# Tuning a minibinder against TsaE

The target was TsaE, a bacterial protein involved in making the tRNA modification threonylcarbamoyladenosine. Its site was an acidic surface of helices and loops, interspersed with hydrophobic side chains, and the binder was a helical protein of 94 residues. Every structure and every conclusion about binding here was computed rather than measured.

Target sequence: MELEYHIEDIEVVAKQILDHISSRTILFYGDMGAGKTTLIKSLVKLLGSDDDVSSPTFSIVNEYNIKDKSIYHFDLYRINDEEEALNFGFEDYLYTANWLFIEWPQNAQNLLPEDINTIEILHKSKNSRSLKLSQNIILTQKTRKKQ

Starting binder sequence: SELALVRNRVGWIERLQSVLRKVHAELKEMKASGKDPGEFRQRAAPFNRFRARHLGILEEKLVLFRELRAEDPAHAPLVERVEEIRREAEAAVL

This is the structural model for those sequences.
Amino acid sequence: MELEYHIEDIEVVAKQILDHISSRTILFYGDMGAGKTTLIKSLVKLLGSDDDVSSPTFSIVNEYNIKDKSIYHFDLYRINDEEEALNFGFEDYLYTANWLFIEWPQNAQNLLPEDINTIEILHKSKNSRSLKLSQNIILTQKTRKKQ
Amino acid sequence: SELALVRNRVGWIERLQSVLRKVHAELKEMKASGKDPGEFRQRAAPFNRFRARHLGILEEKLVLFRELRAEDPAHAPLVERVEEIRREAEAAVL
């Protein structure tokens, strides 16, 4: 699924994403300031959480509560490699049947779980973005230049 | 197709194996150097948990993939690959 959107319409985009995903794991690709966390905020609200959403700057992971499940929101920006992810217990979250929203997934690429959705957000203008949603695709150095 | 799905799952297993191989090599070099035994111990524990989980995943997938091979021999090269990965993972001790 591919679309362009004005940043004011992000709640509509979030609903379209939830209608088209194939699992509860979403990888978020995009440059700093592309709007990944803003989109995650809309997704968390639509899933039924009233929690405040922000990038997990130093905790690496935030947990948002919904009925009978959690949403784990990761920001891997500061992670240097897969061993560092192992050291903070990344795998303990991956196999629990909860929602996983992972920003900067390329920093722990080889630890990412099965059955994933990939969102790539590209800057179009000051107030608009383009978004590509794919299933079971991990963006690698062979399929995409370092960003 | 069912064969294509199995191939994708083997690809995922190969990514995990690449992590195991890289981290094992780094920790083994650190142990041999003797420079920071406290750091080695701190990093060895998460690696050992990862290796144990990875071996569990391999065992579970092999049960399924061997059943698929019995029904369709086209799966045989994928089963052999996963068996090779399991042997390598079993040997990756610190």
């Amino acid at each position: 699924m591919e679309l362009e959107y004005h940043i004011e319409d992000i709640e509509v985009v979030a609903k379209q994403i939830l209608d088209h995903i194939s699992s509860r794991t979403i990888l978020f690709y995009g440059d700093m300031g592309a709007g990944k966390t803003t989109l995650i905020k809309s997704l968390v609200k639509l899933l039924g959480s009233d929690d405040d959403v922000s990038s997990p700057t130093f905790s690496i992971v935030n947990e948002y509560n919904i009925k009978d499940k959690s949403i784990y929101h990761f920001d891997l920006y500061r992670i240097n490699d897969e061993e560092e992810a192992l050291n903070f217990g990344f795998e303990d979250y991956l196999y629990t049947a909860n929602w996983l929203f992972i920003e900067w997934p390329q920093n722990a690429q080889n630890l990412l779980p099965e059955d994933i959705n990939t969102i790539e957000i590209l800057h179009k203008s000051k107030n608009s973005r383009s978004l590509k949603l794919s299933q079971n695709i991990i963006l690698t150095q062979k399929t995409r230049k370092k960003q | 197709s069912e064969l294509a799905l199995v191939r994708n799952r083997v690809g995922w297993i190969e990514r995990l194996q690449s992590v195991l191989r890289k981290v094992h090599a780094e920790l083994k070099e650190m142990k041999a150097s003797g420079k920071d035994p406290g750091e080695f111990r701190q990093r060895a524990a998460p690696f050992n948990r990862f290796r144990a989980r990875h071996l569990g995943i391999l065992e579970e997938k092999l049960v399924l993939f061997r059943e698929l091979r019995a029904e369709d021999p086209a799966h045989a090269p994928l089963v052999e690959r996963v068996e090779e990965i399991r042997r390598e993972a079993e040997a990756a001790v610190l």

In the starting model, binder helix 1 laid W12, L16 and V19 along a stretch of target that included Y95, L111 and P113. Binder helix 2 set F50 against target L86, E91 and L111. Around these, binder R9 and K61 paired with target E114, binder R43 with target E83, and binder R53 with target E91 and D92. Each step made one substitution in the working design, the best binder up to that point.

## The helical face of the target

It would seem that the first substitution, E26→S in helix 1, raised predicted affinity for the target. The glutamate had sat close to target E83, placing like charges together, whereas serine offered that carboxylate a hydrogen bond. Relief of the repulsion was the likely benefit, and S26 entered the working design.

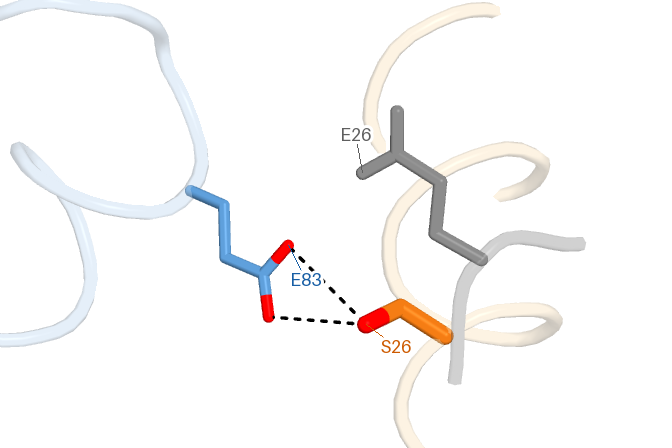
E26→S beside target E83, with the old side chain in gray, the new one in orange and the target in blue. Dashes in these pictures mark polar contacts in a single prediction; the description keeps to bonds found in a majority of the models.

Swapped into the working design, P46→K in helix 2 did not alter predicted binding. Proline had rested on target L86, while lysine lay along target N87 and G89 and hydrogen-bonded to the N87 backbone. Binder R43 lost its salt bridge to target E83, so gains and losses may have cancelled. Proline stayed.

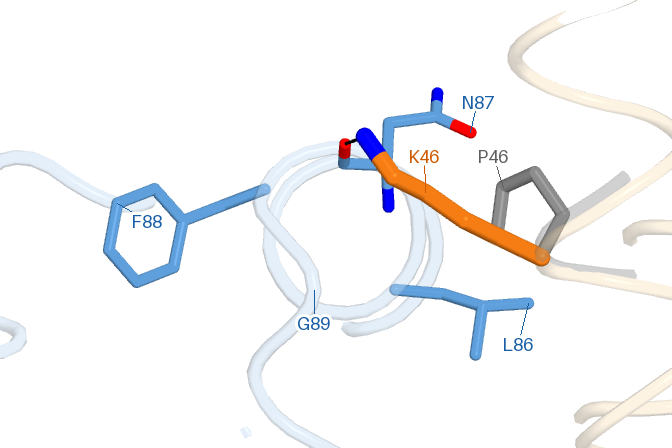
P46→K with target L86, N87, F88 and G89.

Against the target, the S18→Q variant in helix 1 was predicted to perform on par with the working design. Serine only grazed target N110, and the longer glutamine did no more. With no new partner for the amide, there was apparently little to gain, and it was not kept.

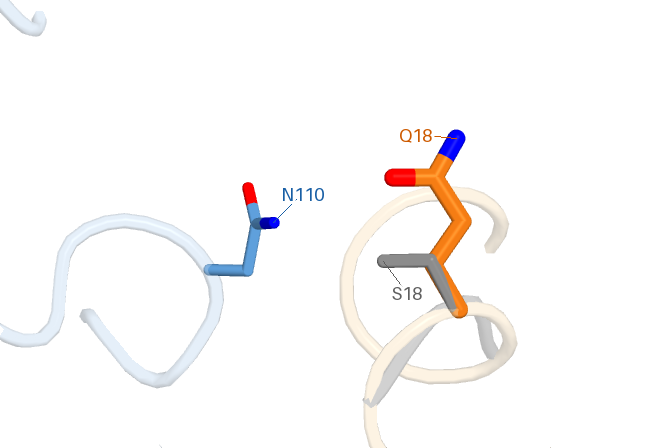
S18→Q near target N110.

The next step modeled R53→M in helix 2, which appeared to impair predicted binding. Methionine still lay against target E91 and Y95, much as the arginine had, but could not form its salt bridge to E91. Binder F50 also lost contact with E91. This suggested that a hydrophobic chain alone was not enough in such acidic surroundings, and arginine was retained.

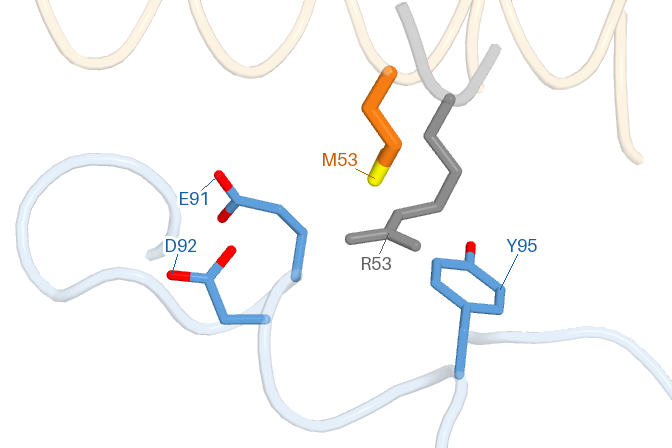
R53→M among target E91, D92 and Y95.

## The E114 loop and the flanks of the interface

Relative to the working design, R9→S in helix 1 probably bound better, according to the prediction. Arginine had leaned on target E114 and formed salt bridges with it and D115, while serine made just a hydrogen bond to E114.

That local exchange looked like a loss, but new contacts appeared toward the target's C-terminus. Binder E2 met target L139 and paired with target R144, and binder L5 settled against target I137. Removing the bulky arginine may have let the start of helix 1 and this segment of the target come together. S9 joined S26 in the working design.

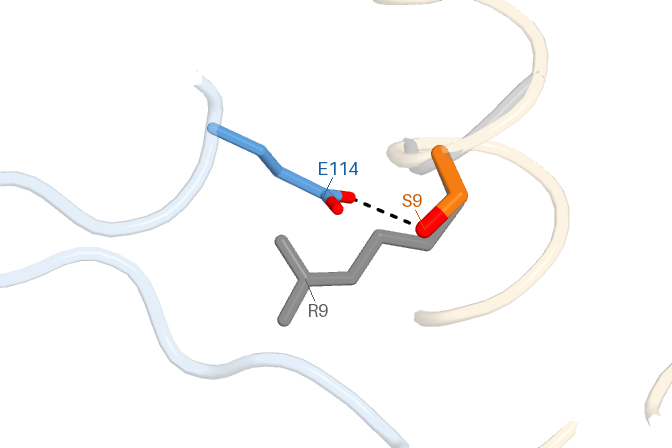
R9→S beside target E114, with the old binder laid onto the new pose.

I57→V in helix 2 was expected to leave the strength of the complex unchanged. Isoleucine had touched target Y95, and valine, one carbon smaller, made no persistent contact. Elsewhere, binder E67 gained a hydrogen bond to target Q141. Either the contact with Y95 was worth little or the new bond offset it. Isoleucine stayed.

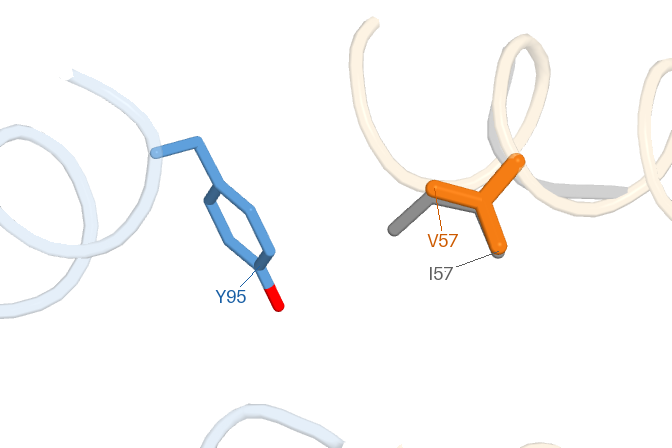
I57→V next to target Y95.

It would seem that S18→T left predicted affinity where it was. The faint contact with target N110 disappeared, and the bond between binder E67 and target Q141 turned up again. Together with the glutamine result, this suggested that position 18 lay too far out on the edge to matter much, and serine remained.

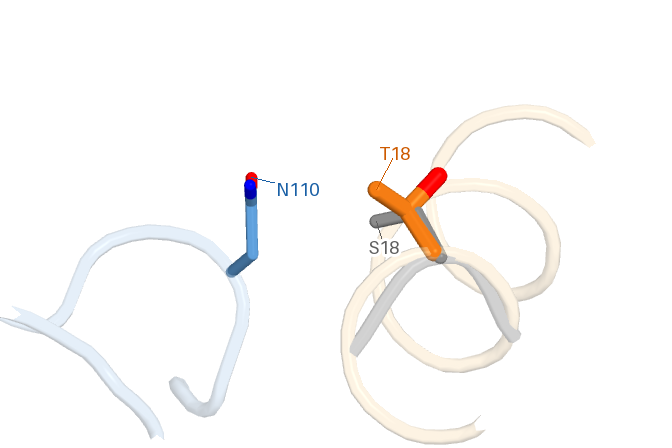
S18→T near target N110.

Introduced into helix 1 of the working design, L20→V made no difference to modeled binding. Neither side chain was in lasting contact with the target. Binder R53 lost its salt bridge to target D92 at no evident cost, hinting that this particular pairing was dispensable. Valine was not adopted.

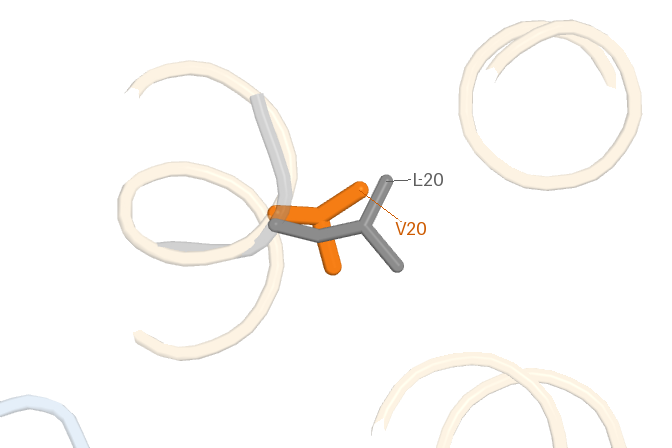
L20→V, with no target residue close enough to be drawn.

The K61→Y variant in helix 2 was predicted to perform far worse against the target than the working design. Lysine had formed a salt bridge with target E114, whereas tyrosine hydrogen-bonded to the backbone of target L139.

The neighboring contacts rearranged as well. Binder S9 left target E114 for the L139 backbone, binder N8 bonded to the backbone of target I137, and binder L5 met target I138. Binder E2 lost its contact with target L139, as did binder V23 with target L86. With both K61 and S9 gone from it, target E114 had lost its polar partners, and the new backbone bonds seemed a poor replacement. Lysine was kept.

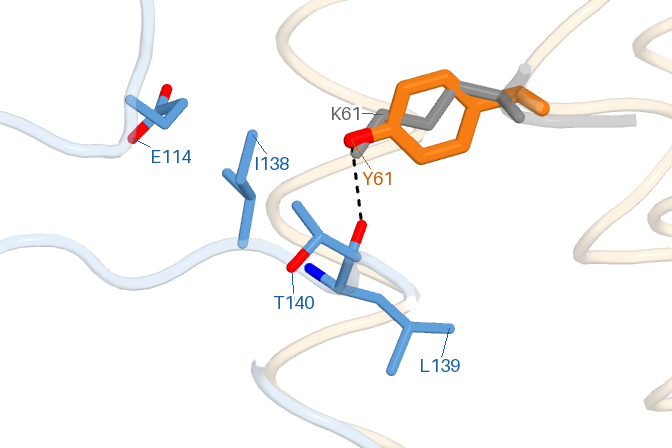
K61→Y with target E114, I138, L139 and T140.

## The center of the site and its E83 end

Modeled next was L16→K in helix 1, and it appeared to leave predicted binding unaffected. Leucine had made a hydrophobic contact with target L111. Lysine instead formed a salt bridge with target E91 and a hydrogen bond with target Y95. A charge within an interface is costly unless it finds partners, and these probably just repaid the cost. Leucine stayed.

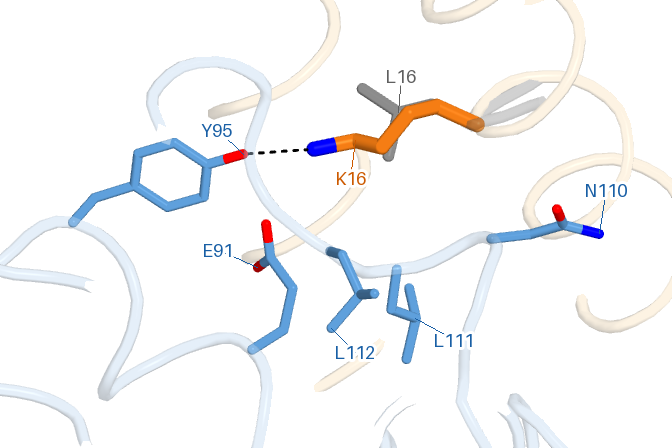
L16→K among target E91, Y95, N110, L111 and L112.

Compared with the working design, P46→Y was computed to bind about the same. The ring preserved proline's contact with target L86 and spread over target N87 and G89. As with lysine, reaching those residues brought no advantage, so the position seemed to have room to spare but little to offer. Proline was again retained.

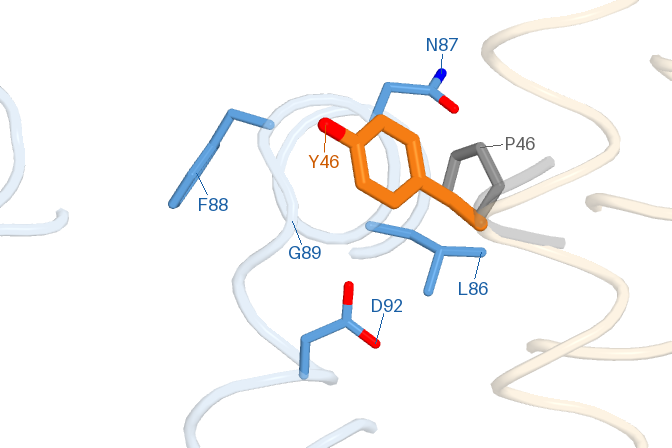
P46→Y with target L86, N87, F88, G89 and D92.

S26→K was expected neither to strengthen nor to weaken the complex. Serine's hydrogen bond to target E83 became a salt bridge. Farther off, binder E67 bonded to target Q141 and binder R53 let go of target D92. Since an opposite charge did no better than a neutral hydroxyl, the earlier gain here probably came mostly from removing the glutamate. Serine stayed.

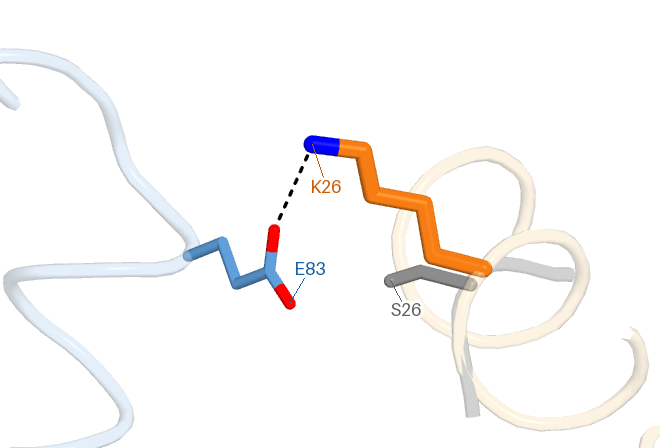
S26→K beside target E83.

## R144 and the rest of the polar rim

It would seem that E71→S in helix 2 left computed affinity unchanged. Glutamate had formed a salt bridge with target R144, and serine kept a hydrogen bond to it. That arginine also had binder E2 as an acidic partner, which may have made the charge at position 71 redundant. The substitution was not carried forward.

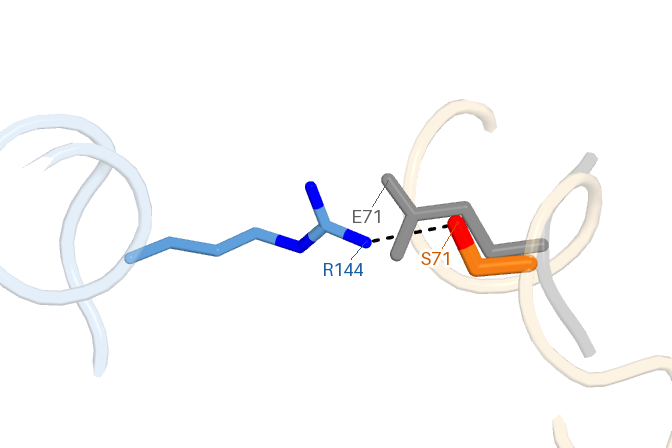
E71→S beside target R144.

Swapped into the working design, R53→Y impaired predicted binding. Tyrosine maintained contact with target E91 and Y95 but gave up the salt bridges to E91 and D92, and the binder shifted on the target. Binder R15 gained hydrogen bonds to the backbones of target Q109 and L112, and binder P46 reached target N87. Meanwhile, binder E2 and L5 lost their hold on target I137, L139 and R144.

Methionine and tyrosine had both preserved the packing and both fallen short, pointing to the positive charge as what position 53 needed. Arginine stayed.

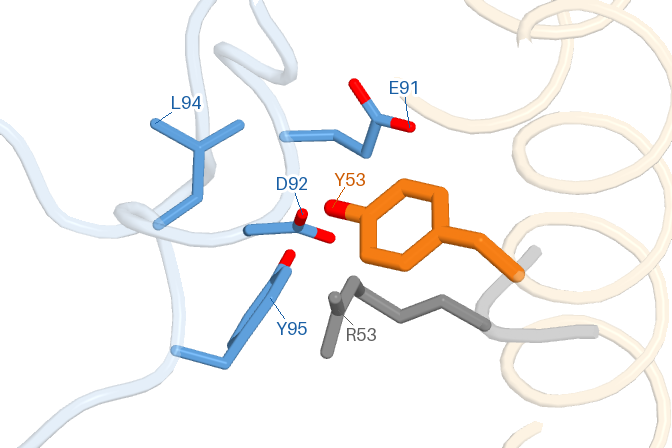
R53→Y among target E91, D92, L94 and Y95.

Against the target, the E71→Q variant was predicted to match the working design. Like serine, glutamine replaced the salt bridge to target R144 with a hydrogen bond. A neutral polar partner therefore seemed sufficient, though no better, and glutamate remained.

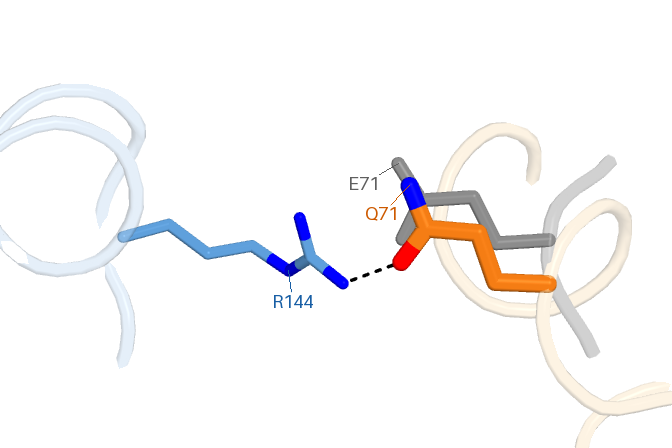
E71→Q beside target R144.

The following step modeled R15→K in helix 1, with no apparent effect on predicted binding. Both side chains lay against target N110. They share a positive charge and a long aliphatic stem, so the contact presumably did not depend on arginine's guanidinium group. The working design stood.

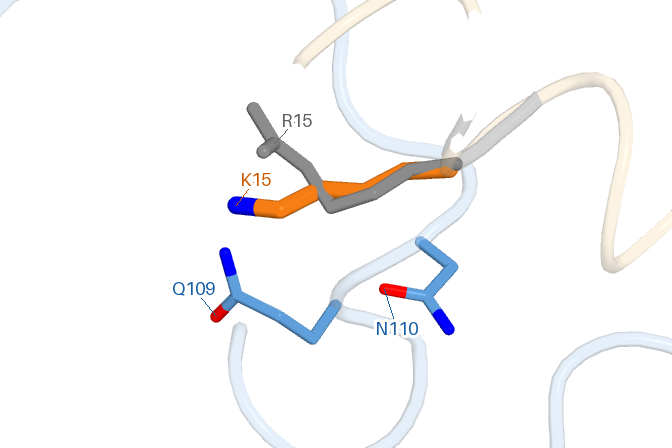
R15→K near target Q109 and N110.

Relative to the working design, S26→N probably bound the same, as modeled. Asparagine kept the hydrogen bond to target E83 and added some packing against it. Serine, lysine and asparagine had now proved equivalent, consistent with a position that chiefly needed to avoid a negative charge. Serine was kept.

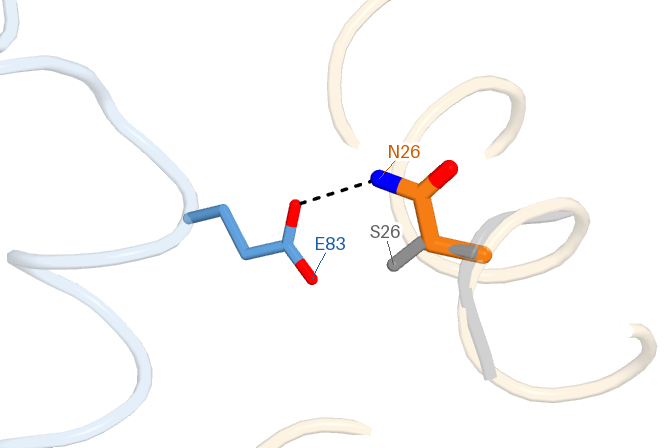
S26→N beside target E83.

L68→D in helix 2 was expected to weaken the complex. Leucine had nestled against target L139 and R144, while aspartate made no stable contact, despite the nearby positive charge. Binder E2 and L5 also lost their contacts with target I137, L139 and R144. Binder W12 gained contact with target Y95, and binder P46 with target N87, evidently without making up the difference. The leucine seemed to help hold this end of the interface together, and it was retained.

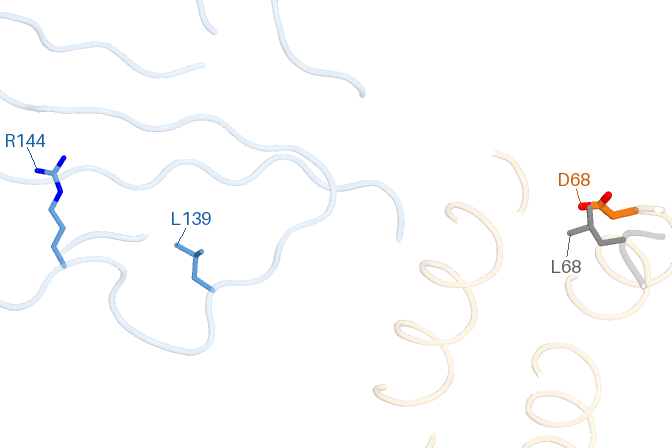
L68→D with target L139 and R144.

## The whole interface

The best design overall carried E26→S and R9→S. It was predicted to bind far better than the starting design, and its interface was modeled with confidence.

Final binder sequence: SELALVRNSVGWIERLQSVLRKVHASLKEMKASGKDPGEFRQRAAPFNRFRARHLGILEEKLVLFRELRAEDPAHAPLVERVEEIRREAEAAVL

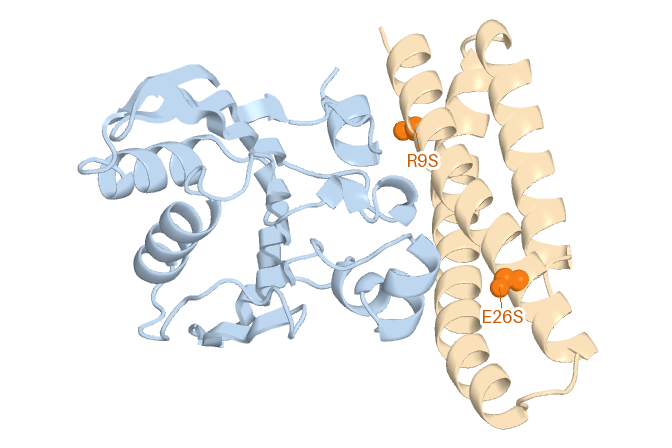
The final complex, with the target in pale blue, the binder in pale orange and the side chains that differ from the start as orange spheres.

The predictions favored positive charge at two binder positions, K61 facing target E114 and R53 facing target E91 and D92. Uncharged replacements were worse, most severely tyrosine at 61. Yet salt bridges were not always worth having, since a small serine at 9 beat arginine, apparently by allowing binder E2 and L5 to reach the target's C-terminal segment. There the models favored the hydrophobic L68 against target L139 and R144, with binder L64 alongside.

Binder W12, V19, V23 and F50 supplied much of the remaining hydrophobic contact, although none was tested by substitution. Position 26 accepted small polar or basic side chains opposite target E83, and position 71 needed no more than a hydrogen-bonding group for target R144. Positions 15, 16, 18, 20, 46 and 57 tolerated the substitutions tried, without benefit. On these predictions, a binder for this site should avoid an acid at 26 or 68, a long arginine at 9, and the loss of positive charge at 53 or 61.